User: How does this minibinder sit on its target, biotin carboxylase from Piscirickettsia?

Target: MYHCDFIIYGNKSIFKACSEYLFPNLDFKVGKTLSSIPVFNKQIQSVILNFSDQCLRSLGYHNGIYHLELFIKNNQLYFLEVGARIPASLVIKMYEITYGVNIADLSIAALTDSIPTSSSAQQKTTGNYFLWAYLAKTQGTIKKLIPPSLSSKFDIHWQVDVGQEILNSTSIIDRIGILTSTSNNLDTIQQDFEYLRQYCPLVVEQSK

Starting design: MDVLGIIQLLINVHEYSDGDTELVAYLHGKIVGALSKADQLSDDTKAELAQIYNDYKDGKDTDAQTAAKLQKVLDRLQ

This is the structural model for those sequences.
């Protein structure tokens, strides 16, 4: 599952990026981590961005910011949804660190005809990379909160305590914590992203 | 300036908030500042938009309540 974020101004994209989700977004409600990472493989990136651009052209290509969600099945791209909005979660910070672009600020500039001359919507990396995760709740009494074993330097902000009785997450703000990390090494961030696929931060005693 | 599009963006900033009140207030204030210069809006509408911002910034309204107030403004302008 992928998301794409576009800013359109003057009949052209002035920013575009695509990212891969760790799990489908709905899986957060069944205890799966919510995270995404930019697609850095240029071939895959080009295929996804060109598909998304064509979707936006069929909708009129009006000035603004767009968040698209899509998936690949049997080597074909399928459109899920589009919104005229900034992305949720820490995606804005992820793009600012990775690409040097604050897409919230750029979207306002596009809608107010205030595009800075230096706004280069180029997807050139800064050499710094960002990992983020929203950690989901699963029903039970919290027995243990386990920090990750990441290669990068990370910070985790727990929003729950051992002994607390919790239910499954109902939304992305209903979480056990936020994990963030930065690195100047792309391989390190990619390895840590894949580690999150198996990472289980929460040990619960099952109850109803 | 796309006034209707900017108000819709502001509604979406509140609706897709994930608890980052500082970021939301920053974006809201910046957007209201831009809208205060829009010739397409009456002075009464600009004052209403400023009050909606102040109510949110001062902690009187939630993201959901703020989005609802902004939606009423948007509906009236369409």
């Amino acid at each position: 599952m992928y998301h794409c974020d576009f800013i359109i101004y003057g009949n052209k994209s002035i920013f575009k990026a695509c990212s891969e989700y760790l799990f489908p977004n709905l899986d957060f409600k069944v205890g799966k981590t919510l995270s995404s990472i930019p697609v850095f493989n240029k071939q895959i990136q080009s295929v996804i961005l060109n598909f998304s651009d064509q979707c936006l052209r069929s909708l009129g290509y009006h000035n603004g910011i767009y968040h698209l969600e899509l998936f690949i099945k049997n080597n074909q791209l399928y459109f899920l949804e589009v919104g005229a909005r900034i992305p949720a979660s820490l995606v804005i910070k992820m793009y600012e660190i990775t690409y040097g672009v604050n897409i919230a600020d750029l979207s306002i500039a596009a809608l107010t005809d205030s595009i800075p001359t230096s706004s280069s919507a180029q997807q050139k990396t800064t050499g710094n990379y960002f990992l983020w995760a929203y950690l989901a709740k699963t029903q039970g009494t919290i027995k243990k909160l386990i920090p990750p074993s990441l290669s990068s330097k990370f910070d985790i902000h727990w929003q729950v305590d051992v002994g607390q009785e919790i239910l499954n997450s109902t939304s992305i703000i209903d979480r056990i914590g936020i994990l963030t990390s930065t690195s100047n090494n792309l391989d390190t961030i990619q390895q840590d992203f894949e580690y999150l696929r198996q990472y289980c931060p929460l040990v619960v005693e099952q109850s109803k | 300036m796309d006034v209707l599009g900017i108000i819709q963006l502001l509604i979406n900033v509140h609706e897709y908030s994930d608890g980052d009140t500082e970021l939301v207030a920053y974006l809201h204030g910046k957007i209201v500042g831009a809208l205060s210069k829009a010739d397409q809006l009456s002075d009464d509408t600009k004052a209403e938009l400023a009050q909606i911002y102040n109510d949110y910034k001062d902690g009187k309204d939630t993201d959901a309540q703020t989005a609802a107030k902004l939606q009423k403004v948007l509906d009236r302008l369409q």

Model: Nothing here comes from an assay; the structures and all effects on binding are computed predictions. The binder presents its first two helices to the target. On helix 1, Ile6 and Leu9 rest against target Leu111, Leu9 also meets target Ile86, and Asn12 and Tyr16 lie against target Arg85. On helix 2, Leu27 and Ile31 touch target Ala104 and Ile108, while Tyr26 and Lys30 make polar contacts with target Asp105.

User: Is Y16I, replacing the tyrosine against target Arg85, likely to make the binder stickier?

Model: No, likely less sticky, so the starting design remains the current lead. Ile16 touches target Ile86 and Ala88 instead of Arg85, and binder Asp18 loses a hydrogen bond to the backbone of target Ser89. The new nonpolar contacts apparently do not make up for leaving the arginine.

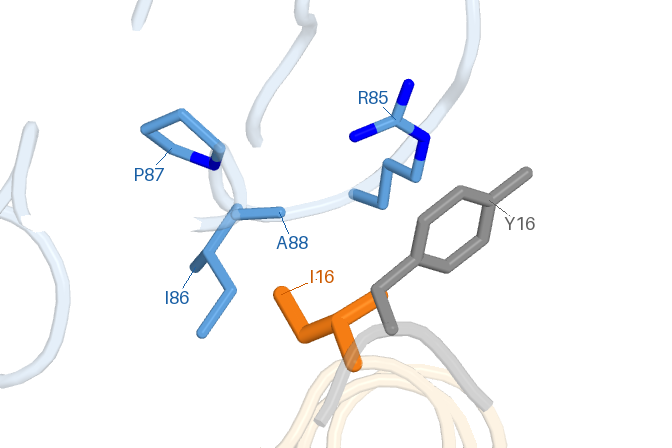
Y16I is shown with the old side chain in gray, the new one in orange, and target Arg85, Ile86, Pro87 and Ala88 in blue. Here and below, any dashes link polar atoms that lie close in one sampled model; the text counts only contacts that most of the models share.

User: I6L changes the helix 1 isoleucine resting on target Leu111. Should I consider this variant a downgrade?

Model: No, it is a large predicted upgrade and becomes the current lead. Leu6 keeps target Leu111 and adds Thr112, while binder Asp2 also settles against that leucine. Leucine branches farther from the backbone than isoleucine, which probably fits this end of the target helix better.

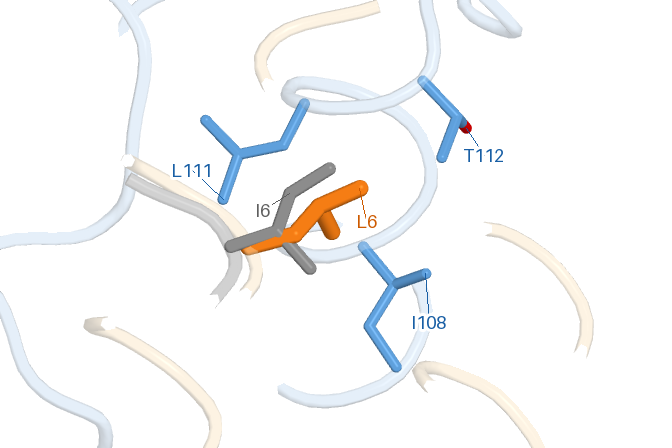
I6L is shown beside target Ile108, Leu111 and Thr112.

User: With Leu6 carried forward, suppose A64D is introduced on helix 4, where the alanine has no lasting target contact. Is binding predicted to drop?

Model: No, it is predicted to stay about level, and the swap is not kept. Asp64 finds no partner either, so its charge is presumably too remote to matter.

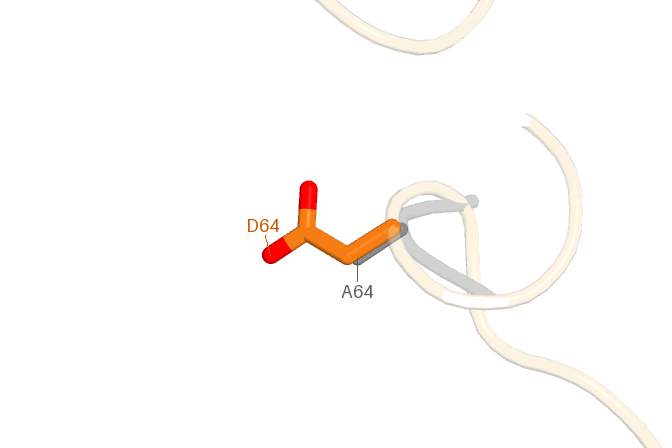
A64D is shown with no target residue near enough to draw.

User: Binder Thr62, in a loop, is also off the interface. Does T62D improve binding?

Model: No, predicted binding is neither clearly better nor worse, and the current lead stands. Asp62 likewise stays clear of the target, which likely explains the indifference.

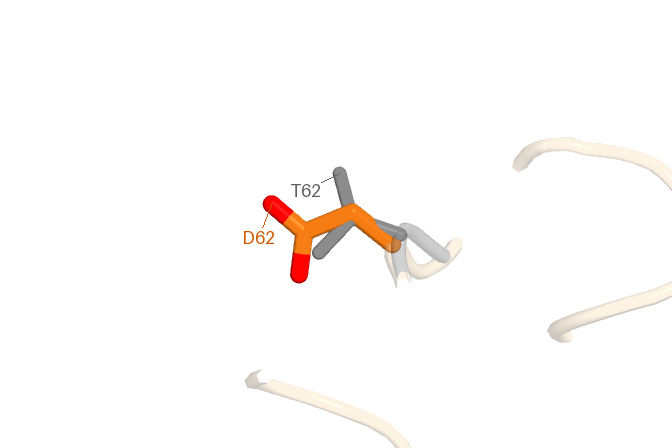
T62D is shown without any nearby target residue.

User: Binder Leu9 touches target Ile86 and Leu111. How would you characterise the outcome of L9G?

Model: Predicted binding is severely impaired. Gly9 holds neither contact, and the binder shifts. Its Leu23 and Leu27 reach target Ile92 and Ile86, but its Asp2, Asn12 and Asp18 each lose an interaction. Removing the side chain probably empties a hydrophobic anchor site, and glycine may also loosen the helix.

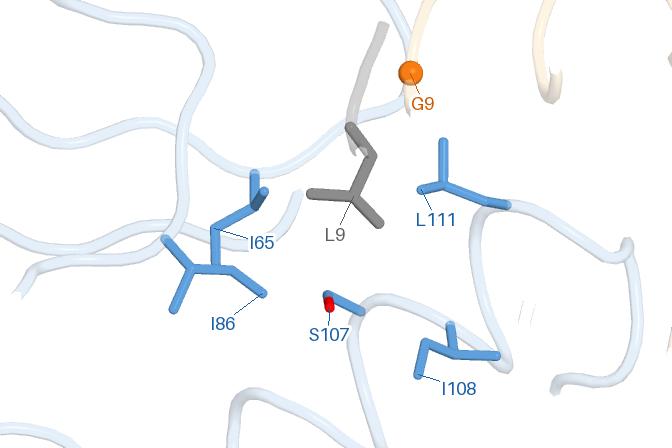
L9G is shown among target Ile65, Ile86, Ser107, Ile108 and Leu111.

User: At the binder's tip, Met1 lies on target Thr112, and its backbone hydrogen-bonds to target Asp113. Is M1Y likely to be stickier?

Model: No, it is expected to be less sticky. Tyr1 retains both contacts, but binder Leu27 loses target Ala104, and binder Lys30 loses target Ile108. The bulky ring may alter how helix 2 is seated.

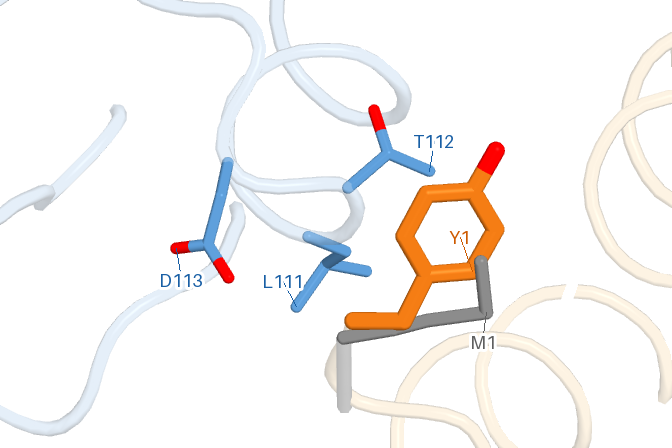
M1Y is shown next to target Leu111, Thr112 and Asp113.

User: Binder Asn54, on helix 3, has no persistent target contact. Would N54Y be a downgrade from the current lead?

Model: No, the prediction is essentially a lateral move, and Asn54 stays. Even the larger tyrosine gains no contact, presumably because the target is out of reach.

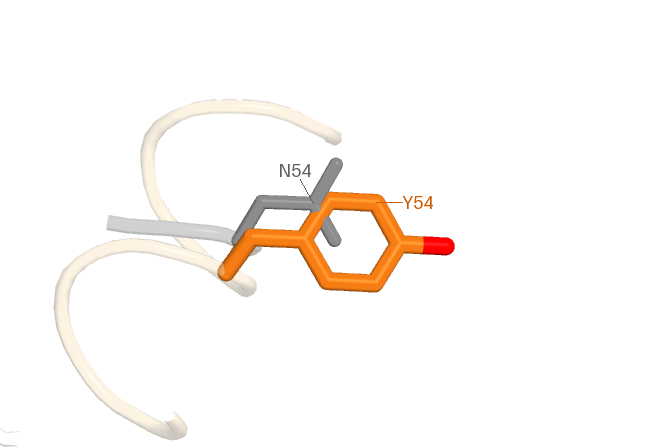
N54Y is shown with no target residue in range.

User: Assume M1Q replaces the methionine that meets target Thr112 and Asp113. Is binding predicted to drop?

Model: Yes, it is predicted to drop. Gln1 keeps the same contacts, so they do not explain the result. Possibly a polar amide suits this spot less well than methionine's greasy side chain.

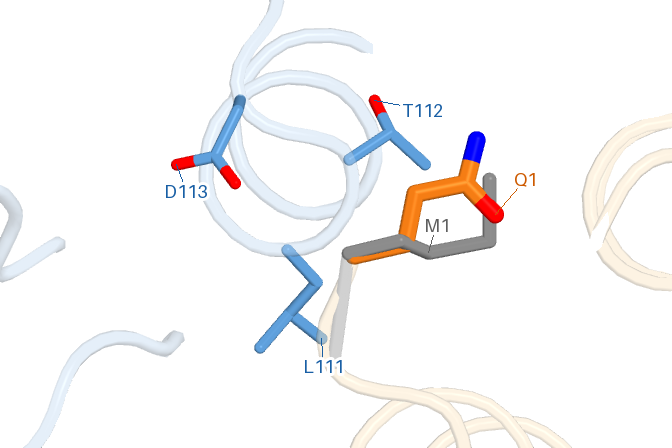
M1Q is shown alongside target Leu111, Thr112 and Asp113.

User: L9V puts a smaller hydrophobic residue where leucine spans target Ile86 and Leu111. Is that an improvement?

Model: No, it is a large predicted regression. Val9 touches only target Leu111, and binder Asp18 comes away from target Ile172. Valine seems too short to bridge the target's loop and helix.

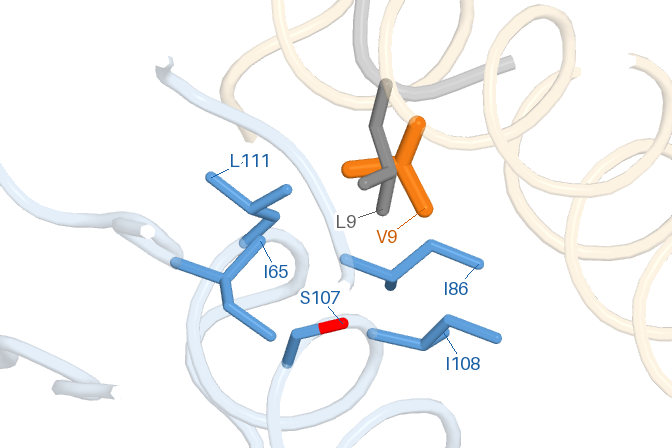
L9V is shown with target Ile65, Ile86, Ser107, Ile108 and Leu111.

User: Characterise the outcome of Y16D, which puts an acid in place of the ring lying on target Arg85.

Model: Predicted binding is about unchanged, so Tyr16 stays. Asp16 remains against the arginine and adds a salt bridge to it. Binder Tyr26 and Leu27 gain contacts with target Asn102 and Ile86, while binder Leu6, Asn12 and Asp18 each lose one. These changes may cancel. Taken with Y16I, this suggests that engaging target Arg85 matters more than having a ring.

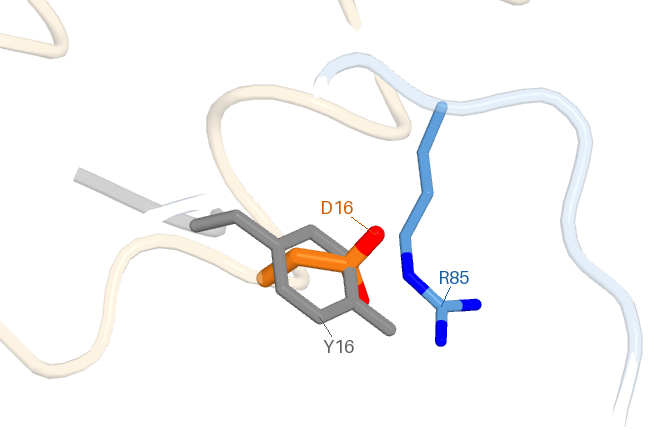
Y16D is shown beside target Arg85.

User: Binder Met1 touches target Thr112 and bonds through its backbone to target Asp113. Is the positive charge of M1K likely to add stickiness?

Model: No, the variant is predicted to be less sticky. Lys1 lies against target Asp113 and forms a salt bridge, but gives up Thr112 and the backbone hydrogen bond. An exposed ion pair competes with water and probably cannot repay those losses.

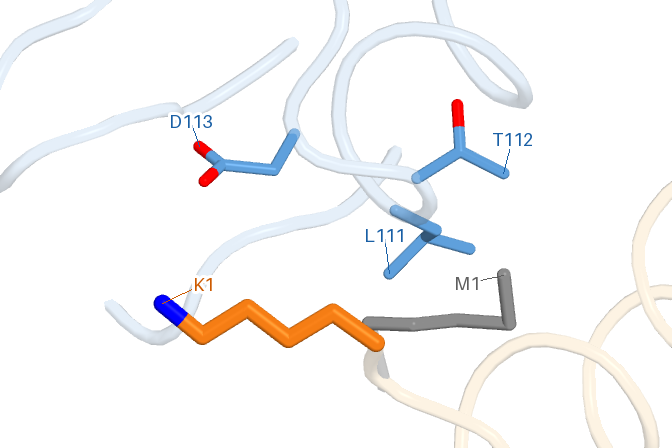
M1K is shown near target Leu111, Thr112 and Asp113.

User: Binder Ser17, in the loop after helix 1, only grazes target Ile173. Should S17N count as a downgrade?

Model: No, it is a predicted upgrade, and the current lead now carries Leu6 and Asn17. Asn17 hydrogen-bonds to the backbone of target Pro87, although binder Asp18 loses its contacts with target Ser89 and Tyr134. The longer amide side chain plausibly gives this loop a better attachment point.

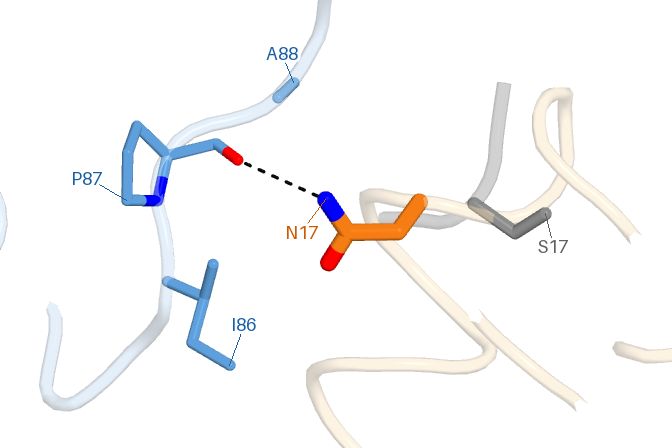
S17N is shown with target Ile86, Pro87 and Ala88.

User: Binder Lys30 forms a salt bridge with target Asp105 and leans on target Ile108. If K30Y is introduced, is binding predicted to fall?

Model: No, it is predicted to hold roughly level, and Lys30 is retained. Tyr30 touches both residues without the salt bridge. Binder Asp18 gains contacts with target Ala88 and Ser89, while binder Asn17 loses its hydrogen bond and Tyr26 sits less snugly on target Asp105. The salt bridge appears replaceable, though the rearranged loop may compensate.

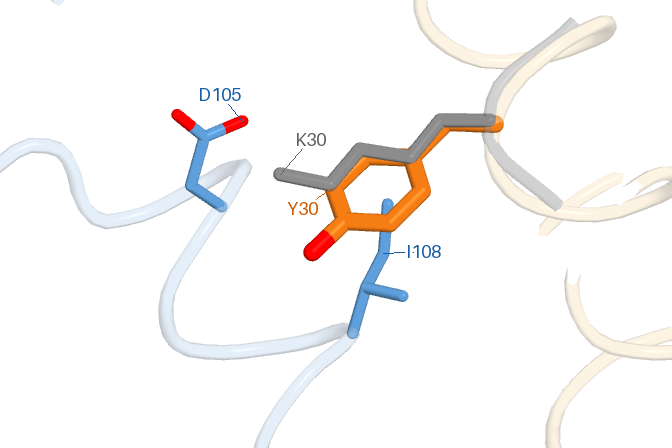
K30Y is shown against target Asp105 and Ile108.

User: Binder Tyr26 rests on target Asp105 and hydrogen-bonds to it. Does Y26F represent an improvement?

Model: No, it is a major regression in modelled binding. Phe26 keeps no stable target contact. Binder Asn17 and Leu27 also lose target Pro87 and Ala104, though binder Asp18 picks up target Ile172. Since only a hydroxyl is removed, its bond to the carboxylate probably helps hold helix 2 in place.

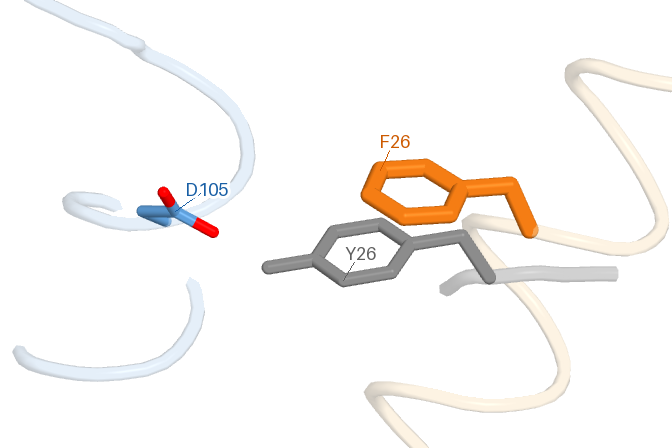
Y26F is shown next to target Asp105.

User: Gly19, in the binder's loop, just brushes target Ile173 and Arg175. How would you describe the outcome of G19Y?

Model: Binding is predicted to be impaired. Tyr19 contacts target Ile86 and Ala88 and hydrogen-bonds to the Ile86 backbone, but binder Tyr26 loses its close fit against target Asp105. Accommodating a ring may strain a turn that relies on glycine's flexibility.

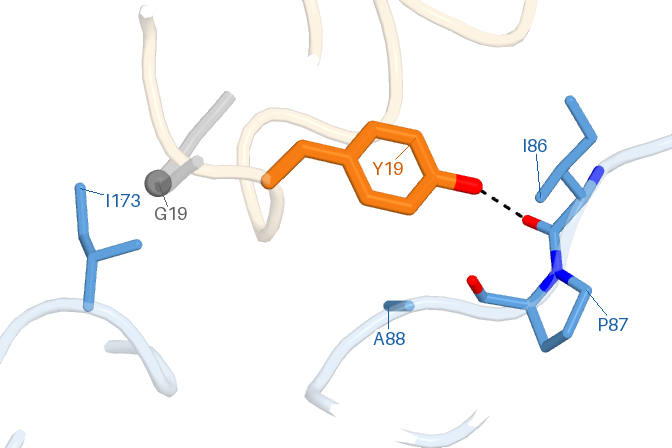
G19Y is shown among target Ile86, Pro87, Ala88 and Ile173.

User: Is L9W, enlarging the leucine between target Ile86 and Leu111, likely to make the binder stickier?

Model: No, it is predicted to be far less sticky. Trp9 lies along target Ser107, Ile108 and Leu111 but leaves Ile86. Binder Leu27 gains target Ile108, while binder Met1 and Asp2 lose their hold on target Thr112 and Leu111. Glycine, valine and tryptophan all forfeit this position's contact with Ile86, suggesting that the site needs leucine's particular reach and shape.

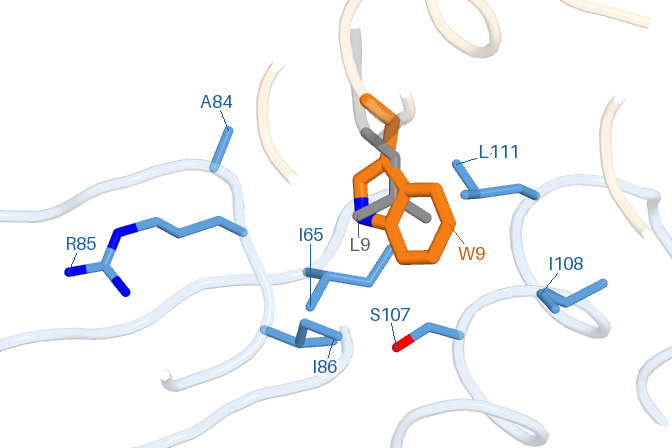
L9W is shown with target residues including Ile86, Ser107, Ile108 and Leu111.

User: Which variant ranks best overall?

Model: The one carrying I6L and S17N. Its predicted binding is far better than the starting design's, and its interface is modelled with confidence.

Final design: MDVLGLIQLLINVHEYNDGDTELVAYLHGKIVGALSKADQLSDDTKAELAQIYNDYKDGKDTDAQTAAKLQKVLDRLQ

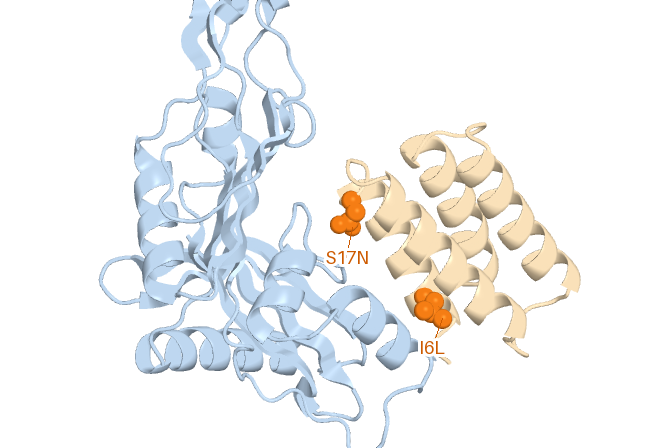
The whole final complex is shown with the target in pale blue, the binder in pale orange, and the side chains changed by I6L and S17N as orange spheres.

User: What does this target want from a binder?

Model: The predictions favor well-fitted hydrophobic side chains on helix 1: leucine at position 6 against target Leu111 and Thr112, and leucine at 9 bridging target Ile86 and Leu111. They also favor two specific hydrogen bonds, from binder Tyr26 to target Asp105 and from binder Asn17 to the backbone of target Pro87. Binder Asp2, Asn12, Leu27 and Ile31 complete the modelled interface, though no swap tests them.

Binder position 16 appears to need a partner for target Arg85, either tyrosine or aspartate, and position 30 accepts lysine or tyrosine. Methionine is preferred at 1 and glycine at 19, while the swaps at remote positions 54, 62 and 64 make little difference. The predictions argue against shrinking or enlarging Leu9, removing the Tyr26 hydroxyl, or adding bulk or charge at the binder's tip.